User: The target is a Corynebacterium RusA family crossover junction endodeoxyribonuclease: MIQFEVNGIPARQGSKNLIRRGGKTWMVENDKNLPAWRDAIKRAAPALEAPLNIPLTVSAEIRLASPKKPQFEAPATRNAGDLDKYARAIGDALEQAGVIRDDSRICQWHLMKRFAKEGEQLGALITIEPH

The starting binder is a nanobody: EVQLVESGGGLVRAGGSLRLSCAASLRTFTLGVYVIGWFRQDPGKEREFVAAINWFDGSTSYPDSVKGRFTISKDNARNAVYLQMNNLKPEDTAVYYCAVRLLLRRSKGKYVYWGQGTQVTVSS

A model of the two together, with the target as the first chain:
């Protein structure tokens, strides 16, 4: 089992905007925190000598900022974002960090998102296990 | 800091069996990405690889000289590794060491933590 803490503002991946510049069209991620979040995961991840190249289960407990008057006791509004898009960002960062060979090795996700408690840093607890 | 303590060595007749244990004191081993190996050495000779187990995925490896006779296993609850040695031969006589290799880039494939060793003597 590999387990490590990531501090930072969790971000979503896979929601893209079209940007036109110089007669060309570009697809860019609309979550502006994504580059910093991926970097935070890569810095926190263990520097393995070789990527894990077996079927894997990845778990993540995602800690999000609470609004002043939350609609729910959990981050379940549209603005809180979809769990699968948080998974996309984590999987991509794990691959880029050389922790896993390919995000297709992930056969099972155990994800949750919650509000960070008072005094708790935003981020995620990431766990990786053989499937 | 990691401390490794071997036990279970002794004197046995050829054809006999011994079970070695390696207890790991792992205060800061929060990562499950390491290999525990057994090595053996006679005085004045180079250290010989005997067996290894990957703690993360449980995969094992052995040289041909012990394959089929020796079995490495792990116990997660006790944080311990065992080497079952069967059909022992006089050439298996050595000091047996357990060692840890971290599967991290900075470790560069080297075993960096070593036990003090346990003597195994196989008489004819």
């Amino acid at each position: 089992m590999i387990q490590f803490e990531v501090n930072g503002i969790p971000a979503r991946q896979g929601s893209k905007n079209l940007i036109r510049r110089g007669g060309k069209t570009w697809m860019v991620e609309n979550d502006k925190n994504l580059p910093a979040w991926r970097d935070a995961i890569k810095r926190a991840a263990p520097a393995l000598e070789a990527p894990l190249n077996i079927p894997l289960t990845v778990s993540a407990e995602i800690r999000l900022a609470s609004p002043k008057k939350p609609q729910f006791e959990a981050p379940a509004t549209r603005n809180a974002g979809d769990l699968d898009k948080y998974a996309r960002a984590i999987g991509d960062a794990l691959e880029q960090a050389g922790v896993i060979r390919d995000d297709s090795r992930i056969c099972q996700w155990h994800l949750m998102k919650r509000f960070a408690k008072e005094g708790e840093q935003l981020g995620a607890l990431i766990t990786i296990e053989p499937h | 800091e990691v401390q490794l303590v071997e036990s279970g060595g002794g004197l046995v007749r050829a054809g006999g069996s011994l079970r070695l244990s390696c207890a790991a004191s792992l205060r800061t081993f929060t990562l499950g990405v390491y290999v525990i190996g057994w090595f053996r050495q006679d005085p004045g000779k180079e250290r010989e690889f005997v067996a290894a187990i990957n703690w993360f995925d449980g995969s094992t490896s052995y040289p041909d000289s012990v394959k089929g006779r020796f079995t490495i296993s792990k116990d997660n609850a006790r944080n311990a590794v065992y080497l079952q040695m069967n059909n022992l031969k006089p050439e298996d006589t050595a000091v047996y060491y357990c060692a840890v290799r971290l599967l991290l880039r900075r470790s560069k494939g080297k075993y960096v933590y070593w036990g003090q060793g346990t003597q195994v003597t196989v008489s004819s």

Where do they meet?

Reply: With each chain numbered sequentially, the binder's Phe56, in CDR2, sits in a largely hydrophobic patch formed by target Met1, Ile2, Leu52, Ile54, Leu56 and Ile128 through Pro130. CDR1 rests against target Ile2, Pro46 and Leu48, while CDR3 follows the target loop from Ala47 to Glu49. All structures and outcomes here are computed predictions, not measurements.

User: What happens when the binder's Thr30 goes to Met, Leu31 to Ala and Leu103 to Thr?

Reply: The design comes out far behind the start in the prediction. Originally, Thr30 grazes target Met1, Leu31 lies against target Pro46, and Leu103 shares a backbone hydrogen bond with target Glu49. The variant cannot be placed reliably, so its contacts are unknown.

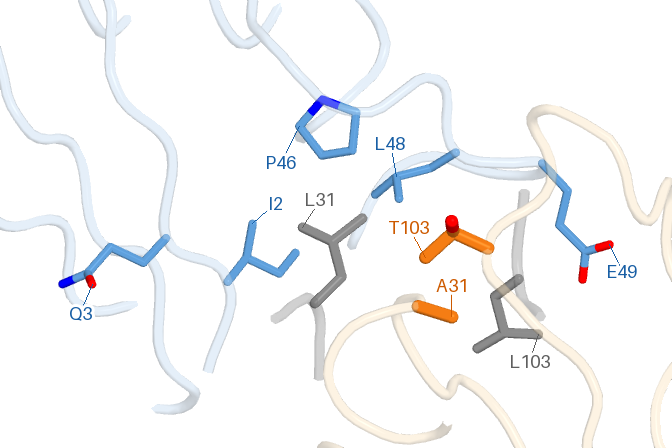
Leu103 to Thr and Leu31 to Ala, overlaid on the earlier pose near target Pro46 and Glu49, with old side chains gray, new ones orange and target residues blue. Dashes in these pictures mark polar contacts in a single prediction; the text counts only contacts that most of the models share.

User: How about Thr30 to Phe and Arg101 to Tyr?

Reply: This also falls far behind. Arg101, in CDR3, forms a salt bridge with target Glu49 that neutral tyrosine cannot make. That is a plausible cost, though no dependable pose emerges and Phe30 may contribute.

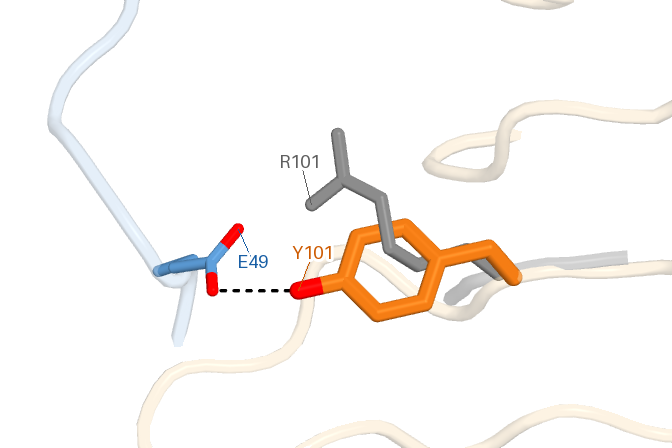
Arg101 to Tyr beside target Glu49.

User: Gly32 to Pro, Leu103 to Asn and Arg105 to His?

Reply: The prediction puts it far behind the start. Arg105 ordinarily hydrogen-bonds to the backbones of target Ala47 and Leu48. Histidine has less reach, and proline constrains CDR1 near target Met1, but the structure is too uncertain to confirm either explanation.

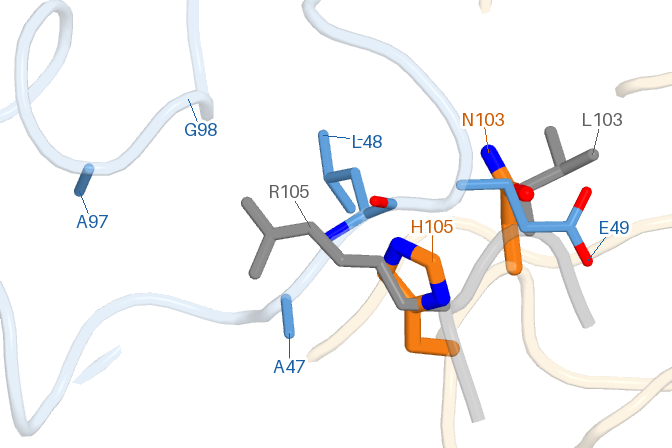
Arg105 to His and Leu103 to Asn near target Ala47, Leu48 and Glu49.

User: Phe56 to Met with Arg105 to Phe?

Reply: It comes out far behind, with no clear placement. Flexible methionine may fill the hydrophobic patch less well than a ring, while Phe105 gives up arginine's polar side chain.

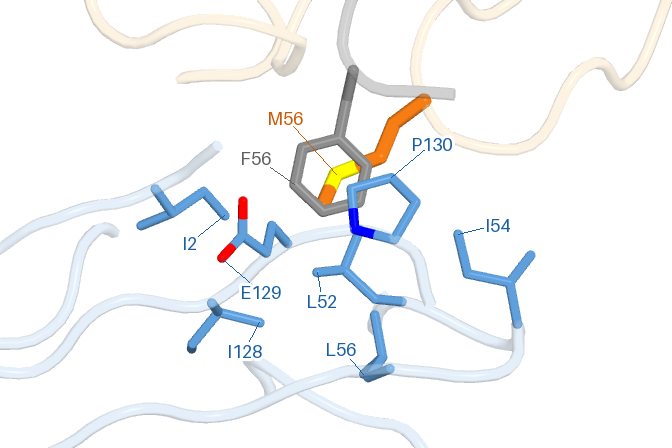
Phe56 to Met among target Ile2, Leu52, Ile54 and Pro130.

User: Gly32 to Ala, Arg101 to Tyr and Leu103 to Phe?

Reply: Far behind again, so the start remains the running best. Both CDR3 replacements put aromatic rings where the binder meets target Glu49, removing a complementary charge. Their actual arrangement is unresolved.

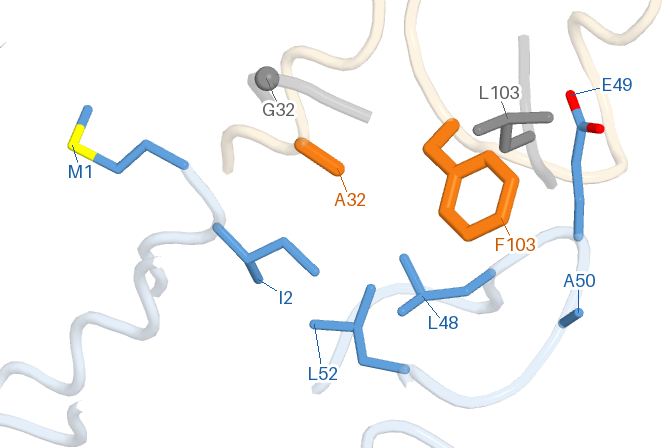
Leu103 to Phe and Gly32 to Ala near target Met1, Ile2 and Glu49.

User: Thr28 to Pro, Thr30 to Met and Leu103 to Thr?

Reply: This design comes out ahead in the prediction and becomes the running best. Pro28 brushes target Met1, where Thr28 had no steady contact, and Met30 settles against target Ile2 and Pro46. Thr103 preserves the contacts with target Glu49.

CDR1 also gains backbone hydrogen bonds, from Phe29 to target Gln3 and from Leu31 to target Met1. These may outweigh the packing lost between Leu31 and target Pro46, Val33 and target Leu48, and Phe56 and target Met1. No single replacement can take the credit.

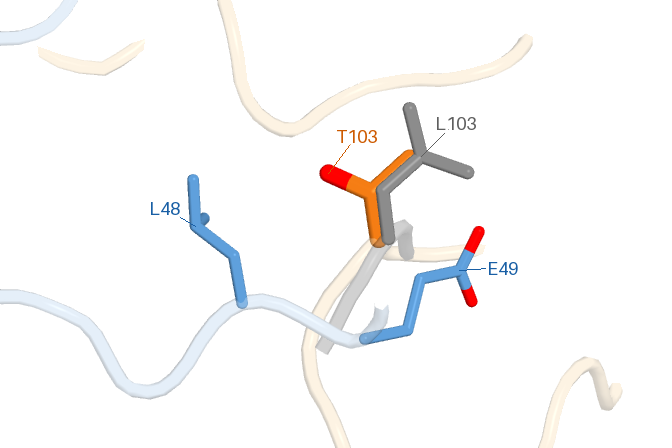
Leu103 to Thr beside target Leu48 and Glu49.

User: From there, Phe56 to Trp and Asp57 to Asn?

Reply: That lands far behind the running best. Tryptophan covers the same patch and adds target Met1, while Asn57 loses aspartate's faint contact with target Ile54. These contacts do not explain so large a drop.

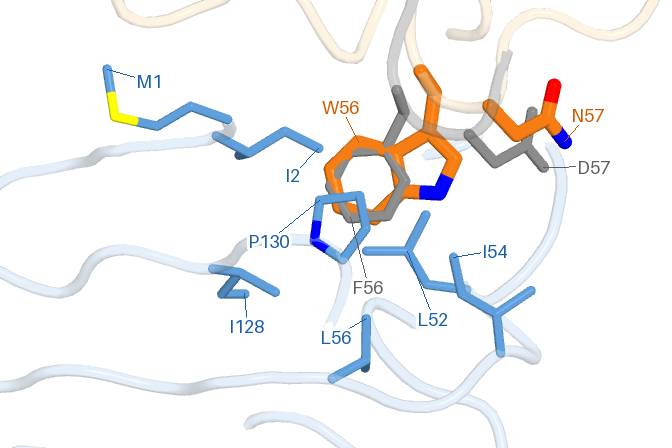
Phe56 to Trp and Asp57 to Asn near target Met1, Ile54 and Pro130.

User: Leu31 to Ala alone?

Reply: It comes out ahead and is carried forward. Ala31 only grazes target Met1, whose backbone bonds with Gly32 in this design instead of residue 31. A smaller side chain may let the loop settle better.

Only Pro28 separates this sequence from the first variant, which fell far behind. Proline therefore matters in this setting, perhaps by shaping CDR1.

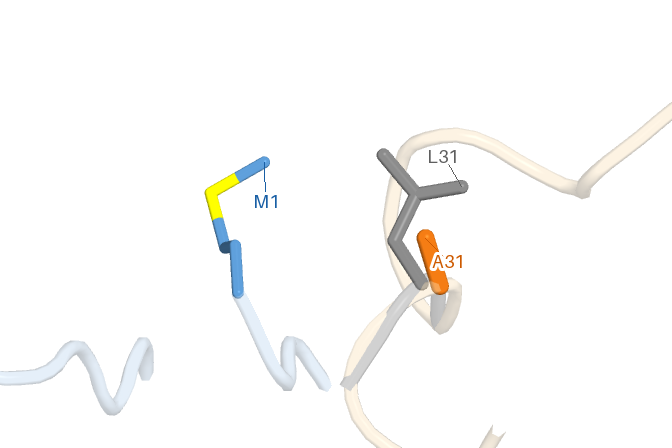
Leu31 to Ala beside target Met1.

User: Gly32 to His, Thr103 to Ser and Leu104 to Ile?

Reply: The result is far behind, without a trustworthy pose. Histidine may disturb Gly32's backbone bond to target Met1. However, serine also trims a side chain touching target Glu49, and isoleucine moves a branch point beside that target loop.

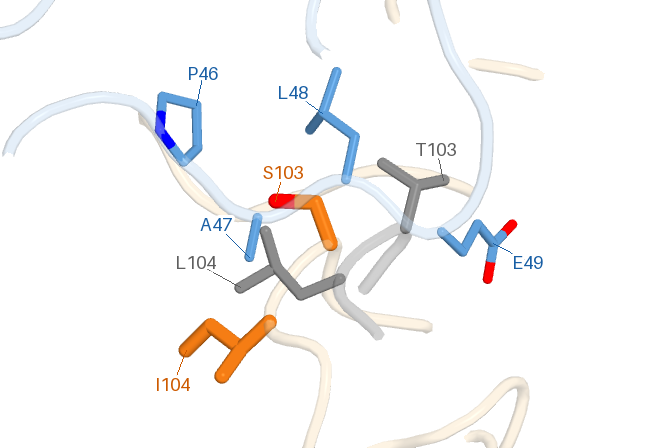
Thr103 to Ser and Leu104 to Ile, overlaid on the earlier pose beside target Pro46 through Glu49.

User: Phe29 to Leu, Gly32 to Pro and Thr103 to Asn?

Reply: This ends up far behind, its placement uncertain. Leucine removes the ring lying against target Met1 and Gln3. Proline lacks a backbone amide hydrogen and restricts the chain, which could disrupt residue 32's bond to target Met1.

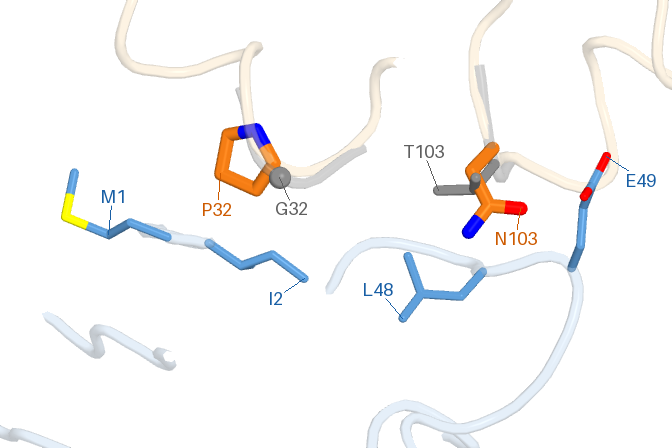
Thr103 to Asn and Gly32 to Pro near target Met1 and Glu49.

User: Phe29 to Trp, Met30 to Leu and Phe56 to Ser?

Reply: In the prediction it falls far behind and finds no convincing fit. Small, polar serine probably leaves the hydrophobic patch unfilled, although CDR1 packing against target Gln3 and Ile2 may suffer too.

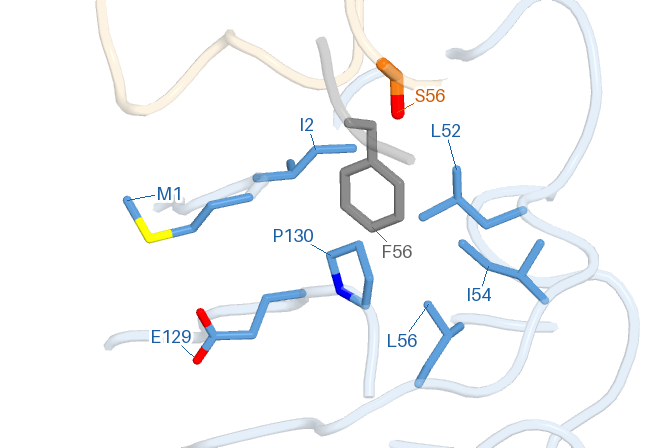
Phe56 to Ser among target Ile2, Leu52, Ile54 and Leu56.

User: Gly32 to Ala, Arg101 to Gln and Thr103 to Asn?

Reply: That combination comes out far behind. Glutamine can hydrogen-bond but lacks the charge for a salt bridge with target Glu49. With simultaneous replacements and no reliable structure, the cause stays open.

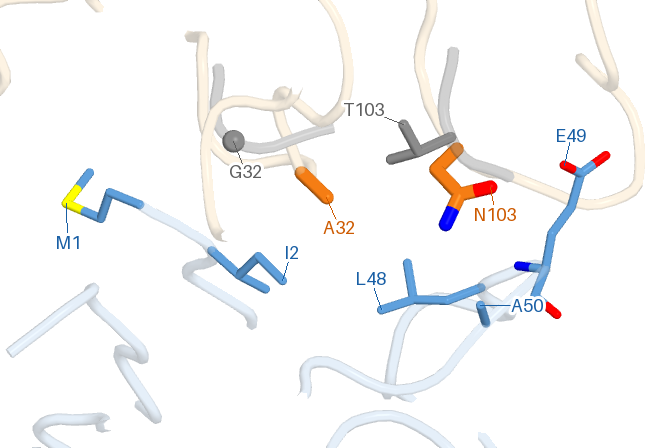
Thr103 to Asn and Gly32 to Ala near target Met1, Leu48 and Glu49.

User: Gly32 to Tyr and Phe56 to Tyr?

Reply: The running best stays far ahead. The variant's pose is unresolved, but Tyr56 could bury a hydroxyl among hydrophobic residues, and Tyr32 could crowd target Met1.

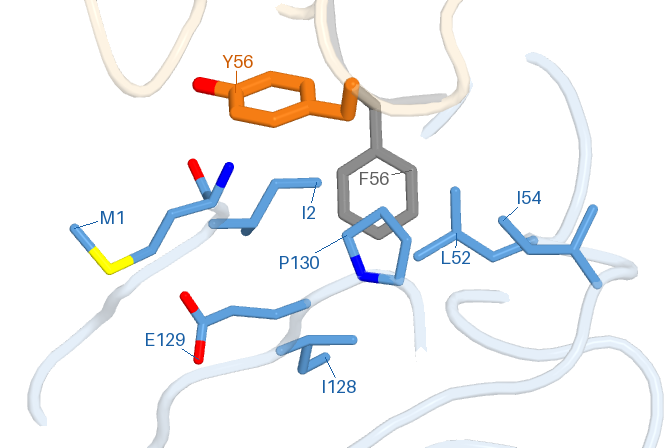
Phe56 to Tyr, overlaid on the earlier pose among target Ile2, Leu52 and Ile128.

User: Met30 to Phe and Gly32 to Leu?

Reply: These leave the design far behind, with no firm placement. A rigid ring may fit target Ile2 and Pro46 less readily than methionine, while leucine adds bulk where the backbone approaches target Met1.

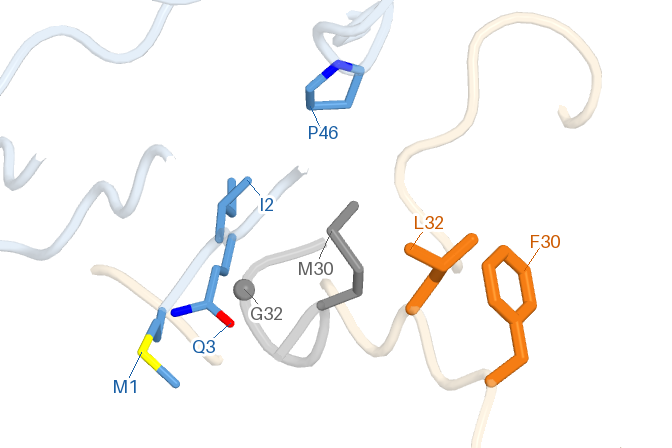
Met30 to Phe and Gly32 to Leu, overlaid on the earlier pose near target Met1, Ile2 and Pro46.

User: Ala31 to Gly alone?

Reply: It comes out behind. Residue 31 still brushes target Met1, but Phe29 loses its packing there, and Met30 loses its packing against target Ile2 and Pro46. Glycine's flexibility may loosen the loop, so alanine seems to balance small size with backbone restraint.

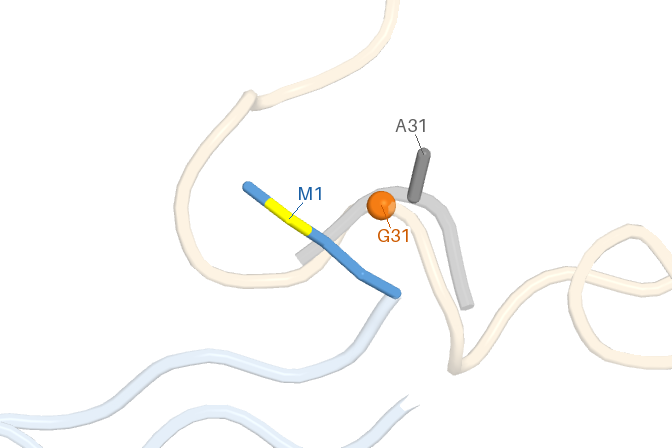
Ala31 to Gly beside target Met1.

User: Gly32 to Val and Thr103 to Asn?

Reply: The pair comes out far behind. Branched valine may hinder the backbone bond to target Met1, and asparagine may sit less well against target Glu49, but there is no credible pose to check.

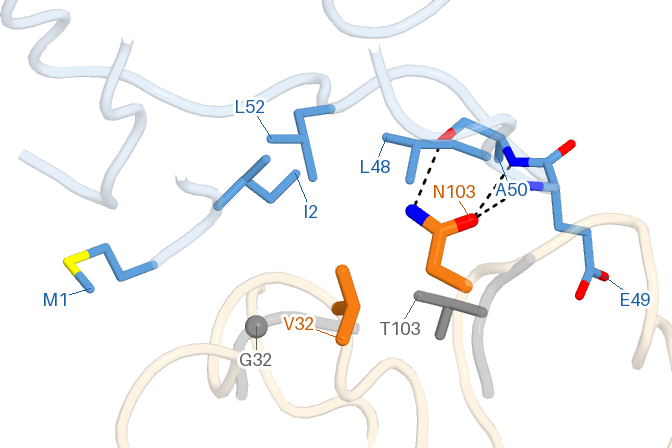
Thr103 to Asn and Gly32 to Val near target Met1, Ile2 and Glu49.

User: Phe29 to Ala and Val33 to Ile?

Reply: This comes out ahead in the prediction, and both replacements are kept. Ala29 gives up the ring's packing against target Met1 and Gln3 but retains the backbone bond to Gln3. Ile33 touches target Ile2 as valine did, perhaps more snugly with its extra carbon. Either replacement could account for the gain.

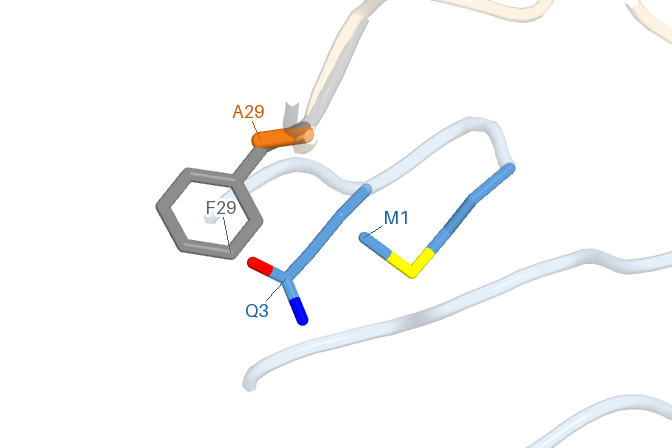
Phe29 to Ala beside target Met1 and Gln3.

User: Gly32 to Val and Leu104 to Ser?

Reply: It drops far behind the running best. Val32 only skims target Met1, Ile2 and Pro46, and the backbone bonds to target Met1 and Gln3 disappear, suggesting that valine displaces CDR1. Ser104 also loses leucine's light contacts with target Pro46 and Leu48.

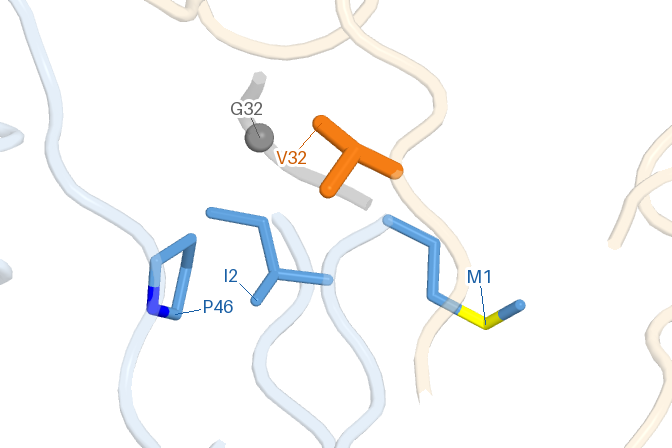
Gly32 to Val near target Met1, Ile2 and Pro46, with the old binder overlaid on the new pose.

User: Which design is best overall?

Reply: The one carrying Pro28, Ala29, Met30, Ala31, Ile33 and Thr103, which comes out far ahead of the start and has a confidently predicted interface: EVQLVESGGGLVRAGGSLRLSCAASLRPAMAGIYVIGWFRQDPGKEREFVAAINWFDGSTSYPDSVKGRFTISKDNARNAVYLQMNNLKPEDTAVYYCAVRLTLRRSKGKYVYWGQGTQVTVSS

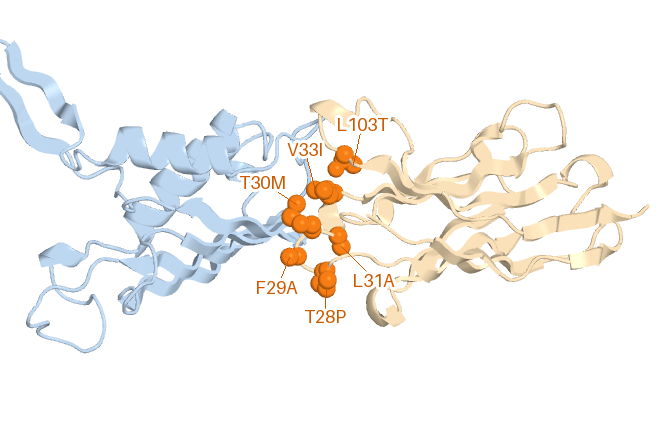
The final complex, with the target pale blue, the binder pale orange and side chains differing from the start as orange spheres.

User: What does this target want from a binder?

Reply: The predictions favor a hydrophobic anchor supported by backbone hydrogen bonds. Phe56 fills the patch around target Ile2, Leu52 and Ile54, with aliphatic Ile33 also against target Ile2. In CDR1, they favor proline at 28, alanine over leucine or glycine at 31, and backbone bonds from Ala29 and Gly32 to target Gln3 and Met1. In CDR3, positive Arg101 and compact Thr103 meet target Glu49, while Arg105 bonds to the backbone of target Ala47 and Leu48.

They argue against adding a side chain at 32, replacing Phe56, or removing either of those arginines. Every such design falls far behind, although each also carries other replacements.